The starting design was a 63-residue minibinder modelled against HrpB4, a type III secretion protein from Paraburkholderia. Its structure, and every structure and outcome below, came from computation rather than experiment.

Target sequence: MPRFATLPRPACAKVLRVTAAFARARSLRKVVSAAAHEKFARSIAPRVLCAVQRDRRGEHDDTDFGAALNVFDRADMTAAGLCLALHTIGDPNLRVLVQLRLPRTLARRAAHFTVGDMSARAARDLLDTAYTLAGGEPC

Starting design: MDDNEDYYTAEEVEEILEEKAKSGKLKFPSSSSGEAALSRLIREALRLLGLVTAEEEERRRRR

Here is the predicted structure of the unmutated complex.
Amino acid sequence: MPRFATLPRPACAKVLRVTAAFARARSLRKVVSAAAHEKFARSIAPRVLCAVQRDRRGEHDDTDFGAALNVFDRADMTAAGLCLALHTIGDPNLRVLVQLRLPRTLARRAAHFTVGDMSARAARDLLDTAYTLAGGEPC
Amino acid sequence: MDDNEDYYTAEEVEEILEEKAKSGKLKFPSSSSGEAALSRLIREALRLLGLVTAEEEERRRRR
Repeated sequence: MPRFATLPRPACAKVLRVTAAFARARSLRKVVSAAAHEKFARSIAPRVLCAVQRDRRGEHDDTDFGAALNVFDRADMTAAGLCLALHTIGDPNLRVLVQLRLPRTLARRAAHFTVGDMSARAARDLLDTAYTLAGGEPC
Repeated sequence: MDDNEDYYTAEEVEEILEEKAKSGKLKFPSSSSGEAALSRLIREALRLLGLVTAEEEERRRRR
């Protein structure tokens, strides 16, 4: 069982949202409107959003999941994070269990996103970074 | 917070795992019978998810 999946359900979902945010860090740094910035700060907390926007480690693994940032809501962030997390898991039993820990509609929403050419290792690095940053903070 | 998220019930988890086992979507050890292995997976899944079925909850109340 992956480390993030053993957290309480809200914290698990937050780690997934932060994972997706790191994958879009380049795009998030370009957010200039206060309303858009506040939207993302509500989804992953202001401290975490600031850390994501300053992070340059994943800039080369840029992905937009096939979705425009301005329509990328809280549920989209969680589903995109799940898409990345599933990209790191090969065991079919673990893939099912992770999805069953999350809201029932999340797997269906995740099917609409793509990780592009991101490697499983790159996705794992983002997930581990998100876990370290947000794994102890359920909000 | 997403306090009203629509999470799976214990009964739904059992049903989903049974369906995935029937369709060959789950991996089981070759040394185990299919029904016994599925029962263990369901028990472990419910434990990991922190869920109890209505039947199990009623049984616990009778103790």

The binder lay along a helical stretch of the target, P92 to R101, and the loop running on to R104. At one end, binder D6, Y8 and E12 gathered around target R104, while binder Y7 rested against target R9 and residues 101 to 103. In the middle, I16 and L17 from the binder's first helix and L49 from its second covered target L100. At the other end, binder K20, L26 and K27 met the target surface formed by P92, N93 and V96.

Each design was made from, and compared with, the best so far, called the parent.

## Design 1: positions 6, 9, 41 and 51

Engineered into the starting design, D6->E/T9->Y/L41->H/L51->H greatly loosened predicted binding. Binder D6 had held target R104 through a salt bridge and backbone hydrogen bonds, whereas T9, L41 and L51 only grazed the target. The variant could not be placed with confidence, so its contacts were unknown and no single edit could be blamed. The parent stayed.

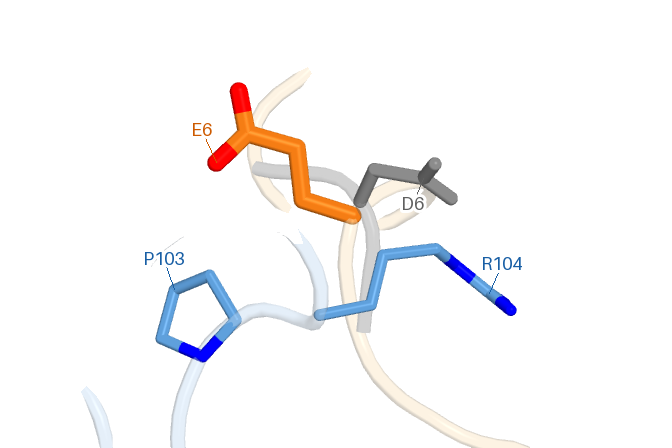
D6->E beside target P103 and R104, with the old side chain gray, the new one orange and target residues blue. The close-ups each come from a single predicted structure, whose polar contacts are dashed; the text follows the consensus of the predictions, so the two can differ.

## Design 2: position 1

Variant M1->S, modelled against the target, showed a gain in affinity. Neither methionine nor serine at the binder's N-terminus made a lasting contact with the target, so the contacts did not explain the gain. This design became the parent.

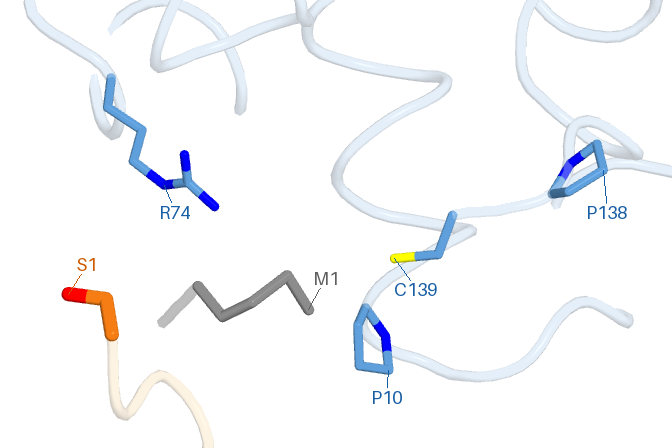
M1->S with target P10, R74, P138 and C139.

## Design 3: positions 30 and 51

The model suggested that S30->P/L51->A left affinity about where it was. Binder loop position 30 stayed clear of the target, and shortening L51 removed only a glancing contact with target R9. Binder L49 lost its packing on target R101, while binder L41, V52 and E55 picked up target N93, R9 and P8, respectively. Neither edit was kept.

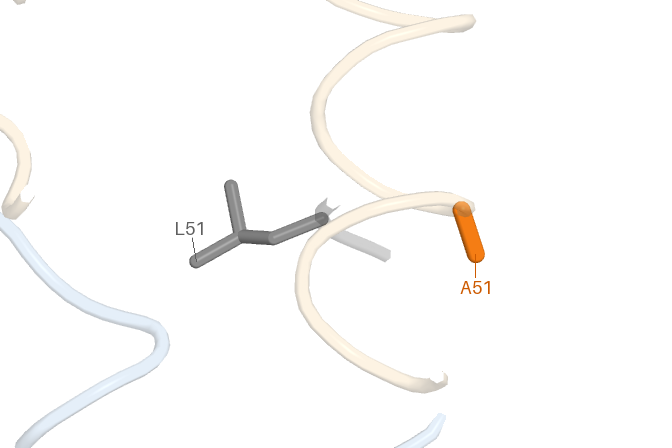
L51->A, with the old binder laid onto the new pose and no target residue near enough to draw.

## Design 4: position 27

In the parent, K27->R preserved predicted binding. Both long, positive side chains packed on target P92, and the hydrogen bond to target N93 persisted, as suits a bond made by the binder's backbone. The parent retained lysine.

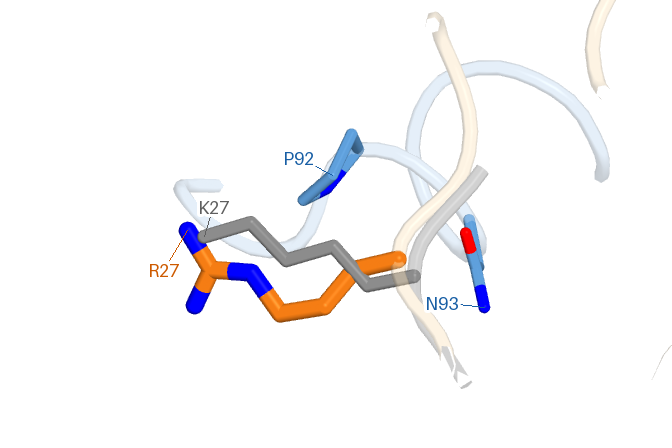
K27->R beside target P92 and N93.

## Design 5: positions 17 and 26

Variant L17->I/L26->F showed a loss in computed affinity. Binder I17 still packed on target L100. In the binder's loop, F26 kept leucine's contacts with target N93 and V96 and also reached L97, but its neighbour K27 came off target P92. The larger ring may have displaced the loop, or the branched isoleucine may have suited the first helix less well. Both edits were dropped.

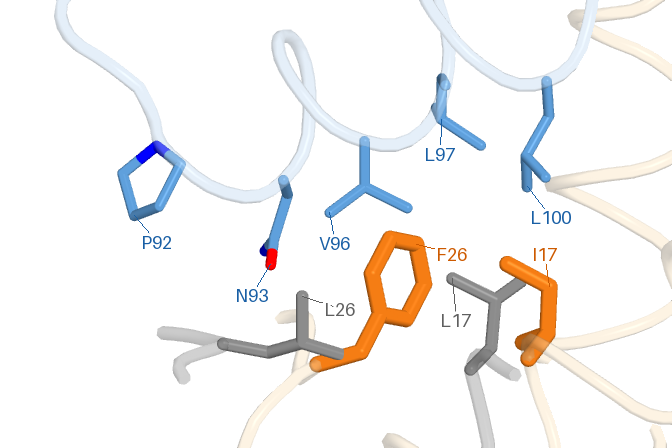
L26->F and L17->I with target P92, N93, V96, L97 and L100.

## Design 6: position 8

The model suggested that Y8->F left affinity essentially unchanged. Either aromatic ring in this binder loop packed on target L100 and R104, which implied that the tyrosine hydroxyl added little. The parent kept tyrosine.

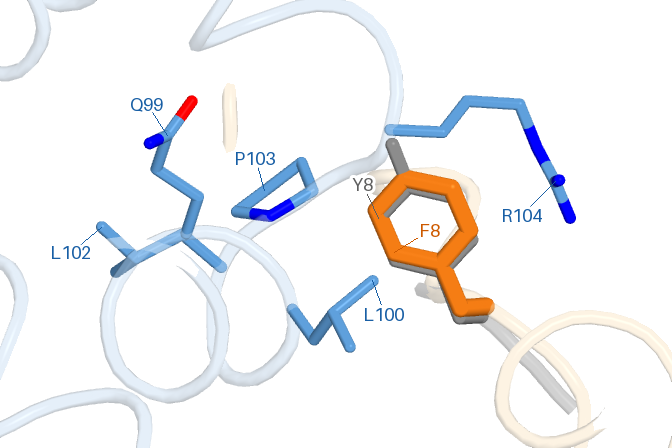
Y8->F with target Q99, L100, L102, P103 and R104.

## Design 7: positions 17, 20, 41 and 49

Introduced together, L17->I/K20->M/L41->V/L49->K loosened predicted binding. The pose shifted. Binder M20 spread from target V96 onto N93 and L97, and V41 brushed the same region, but I17 left target L100 and K49 lost leucine's packing on L100 and R101. Binder L26 and K27 also lost their hold on target N93. New contacts elsewhere, including binder E44 on target L94, apparently did not make up for this. The parent stayed.

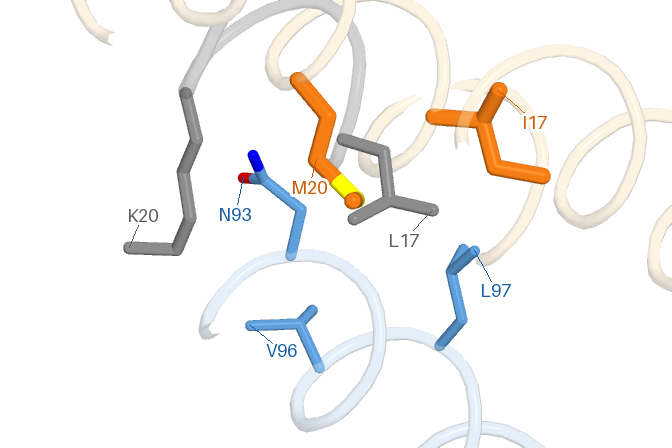
K20->M and L17->I with target N93, V96 and L97, the old binder laid onto the new pose.

## Design 8: positions 27, 44, 49 and 51

Variant K27->R/E44->R/L49->N/L51->A brought a predicted gain in affinity. On the binder's second helix, E44 had made no stable contact, whereas R44 packed on target L97, as arginine's long aliphatic stem allows. Binder N49 traded leucine's packing for a hydrogen bond to the backbone of target L100, and binder L41 and L48 settled onto target N93 and R101, respectively.

Binder R27 repeated lysine's contacts, and A51 lay clear of the target. Those edits had appeared earlier in neutral designs, so positions 44 and 49 were the likelier source of the gain, though neither was isolated. All four edits passed into the new parent.

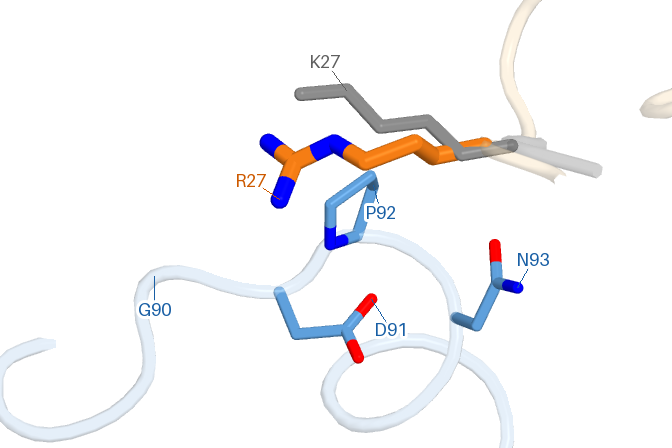
K27->R with target G90, D91, P92 and N93.

## Design 9: positions 16 and 26

The model suggested that I16->L/L26->F left affinity far lower than before. Binder L16 packed on target L100 as isoleucine had, while F26 contacted target V96 in place of N93. This was another loss involving F26, hinting at a poor fit for the ring, but the edit was never tested alone and such modest contact changes did not explain so large a drop. Neither edit was kept.

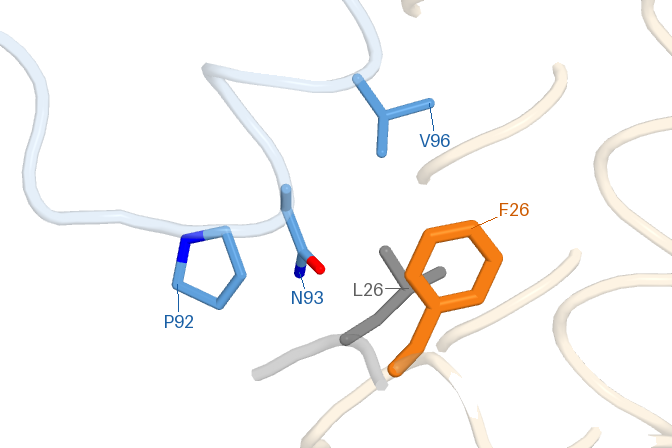
L26->F beside target P92, N93 and V96.

## Design 10: positions 12 and 17

Built into the parent, E12->V/L17->E sharply weakened predicted binding. No reliable pose emerged. In the binder's first helix, E12 had formed a salt bridge with target R104 and L17 had packed on target L100. Valine cannot pair with a charge, and glutamate is costly to bury against leucine, so either edit could have been responsible. The parent stayed.

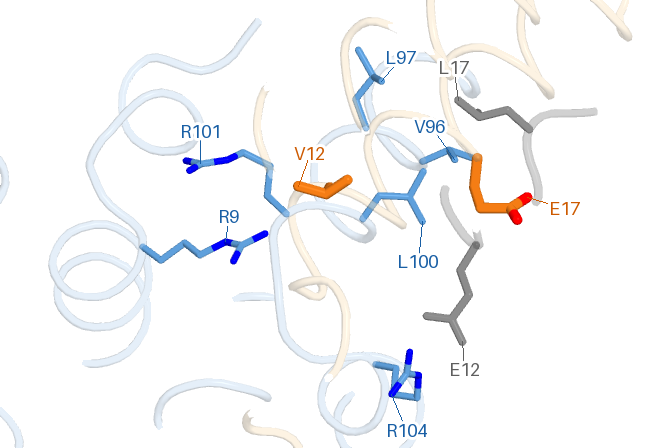
L17->E and E12->V with target R9, V96, L97, L100, R101 and R104, the variant laid onto the earlier design's pose.

## Design 11: positions 8, 9, 26 and 45

Variant Y8->E/T9->I/L26->V/A45->M showed a large loss in computed affinity. Its placement was too uncertain to read contacts from. The edits removed the binder's aromatic ring from target L100 and R104, shortened the side chain on target N93, and added bulk where binder A45 had just reached target L97. Binder T9 had been marginal. Losing the ring was one plausible cause among several, and all the edits were discarded.

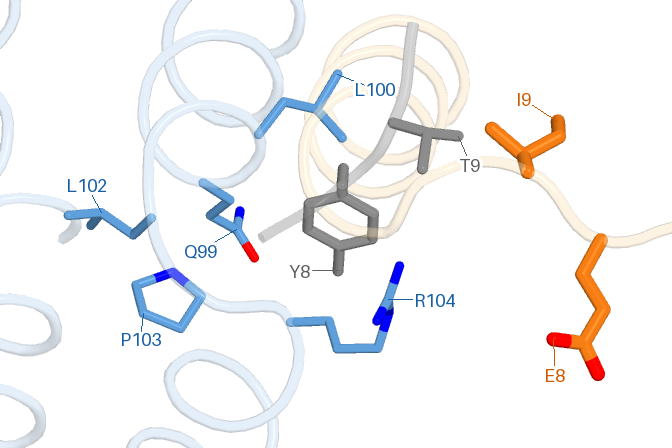
Y8->E and T9->I with target Q99, L100, L102, P103 and R104, the variant laid onto the earlier design's pose.

## Design 12: positions 6 and 13

The model suggested that D6->R/V13->I left affinity higher than before. In the binder's first helix, V13 had scarcely reached target L100, and the slightly larger isoleucine packed against it. Binder R6 gave up the salt bridge to target R104 and put a like charge beside it, yet kept the packing and the backbone-to-backbone hydrogen bond.

Binder L17 also gained target V96, and N49 moved its hydrogen bond from target L100 to R9, while binder Y7 lost a hydrogen bond to target R104 and L48 its packing on R101. Better nonpolar packing may have driven the gain, but the edits were not separated. The salt bridge at position 6, at least, appeared dispensable. This design became the parent.

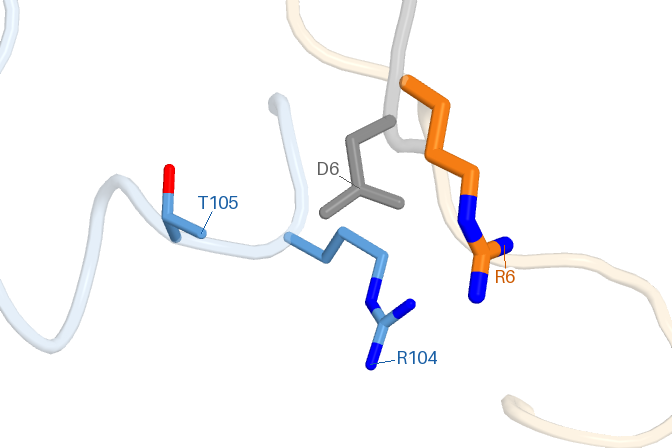
D6->R beside target R104 and T105.

## Design 13: positions 27 and 41

Engineered into this parent, R27->S/L41->Q loosened predicted binding. Binder S27 kept arginine's contacts with target P92 and N93. On the second helix, Q41 still packed on target L97 but replaced leucine's packing on N93 with a hydrogen bond to its backbone. That bond may not have repaid the cost of burying an amide, or serine may have covered P92 less fully. The parent stayed.

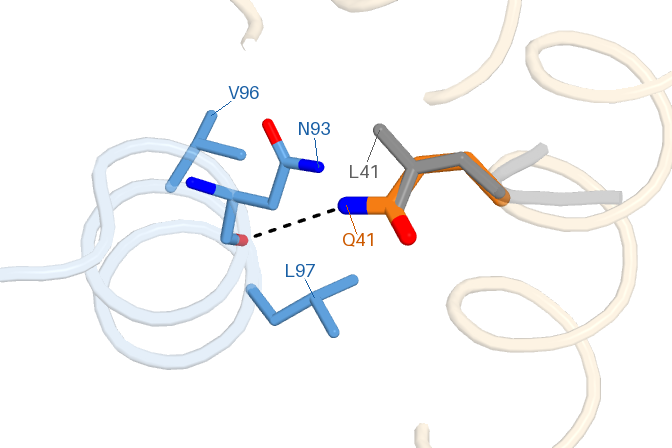
L41->Q beside target N93, V96 and L97.

## Design 14: positions 8 and 9

Variant Y8->F/T9->S showed no appreciable change in predicted affinity. Binder F8 lost tyrosine's hydrogen bond to the backbone of target R104 but still packed on L100 and R104, again suggesting that the ring mattered more. Binder position 9 made no lasting contact in either form. Neither edit was kept.

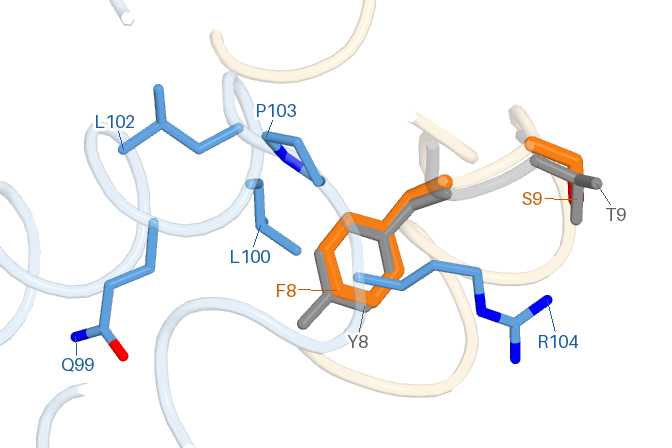
Y8->F and T9->S with target Q99, L100, L102, P103 and R104.

## Design 15: position 20

The model suggested that K20->N left affinity about where it was. The shorter asparagine on the binder's first helix no longer reached target V96, while binder E5 and E12 gained packing on target P103 and R104, respectively. Lysine's contact was either minor or offset by these. The parent retained K20.

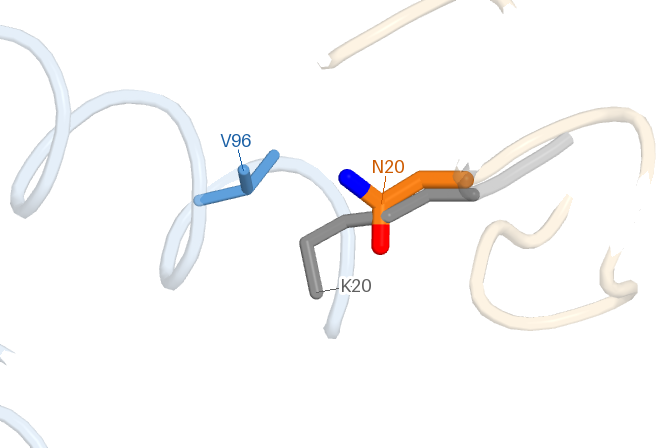
K20->N beside target V96.

## Design 16: position 5

Placed in the binder's N-terminal loop, E5->P preserved predicted binding. Proline packed on target P103, which glutamate had only brushed, but the added contact at this edge of the site seemed to be worth little. The edit was not kept.

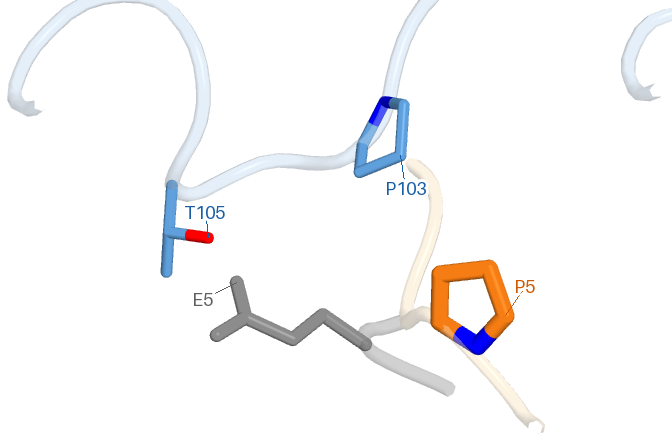
E5->P beside target P103 and T105.

## Design 17: positions 5, 8, 36 and 39

Variant E5->P/Y8->F/A36->T/S39->R left computed affinity much the same. Binder P5 again met target P103, and F8 kept the ring's packing without the hydrogen bond. Positions 36 and 39 on the binder's second helix stayed clear of the target, and binder N49 gained packing on target R101. The parent stayed.

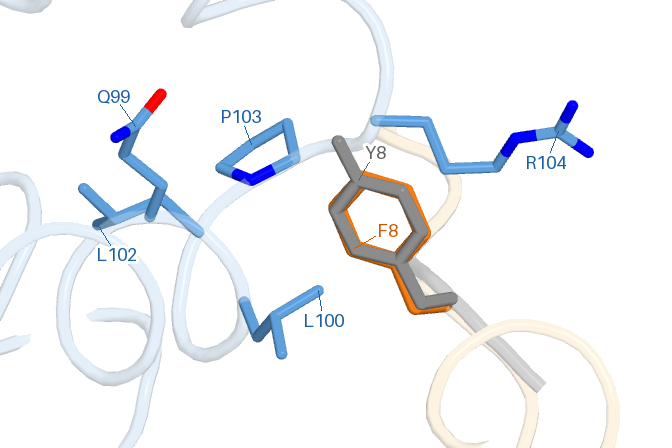
Y8->F with target Q99, L100, L102, P103 and R104.

## What the predictions favored

Design 12 was the best overall, carrying M1->S/D6->R/V13->I/K27->R/E44->R/L49->N/L51->A. It was predicted to bind far better than the starting design, with a confidently modelled interface.

Final design: SDDNERYYTAEEIEEILEEKAKSGKLRFPSSSSGEAALSRLIRRALRLNGAVTAEEEERRRRR

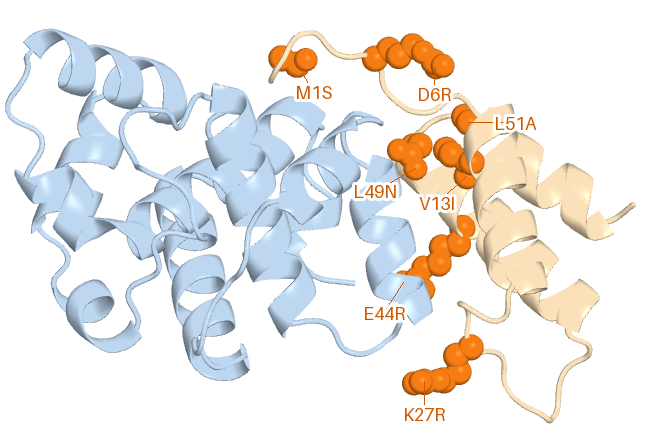
The final complex, with the target pale blue, the binder pale orange and side chains that differ from the start as orange spheres.

The predictions favored a nonpolar centre over target V96, L97 and L100. Binder I13, I16 and L17 covered L100, with L17 also reaching V96, while binder L41, R44 and L48 covered L97. Aliphatic side chains suited this patch, and polar N49 could sit at its margin, hydrogen bonded to target R9.

Around target R104, the favored arrangement was an aromatic ring at binder position 8, an acid at 12 and a backbone hydrogen bond from 6, which did not need to be acidic. Binder Y7, never varied, packed alongside. At target P92 and N93, the predictions favored leucine at binder position 26 and lysine or arginine at 27. Binder positions 5 and 20 tolerated the substitutions tested there singly.

The changes to avoid were less certain, because every predicted loss involved several edits. They included acids at binder position 8 or 17, isoleucine at 17, removal of the acid at 12, and replacement of L26 or L41. An added contact was not enough in itself: the predictions favored designs that filled out the nonpolar centre while keeping hold of both ends of the site.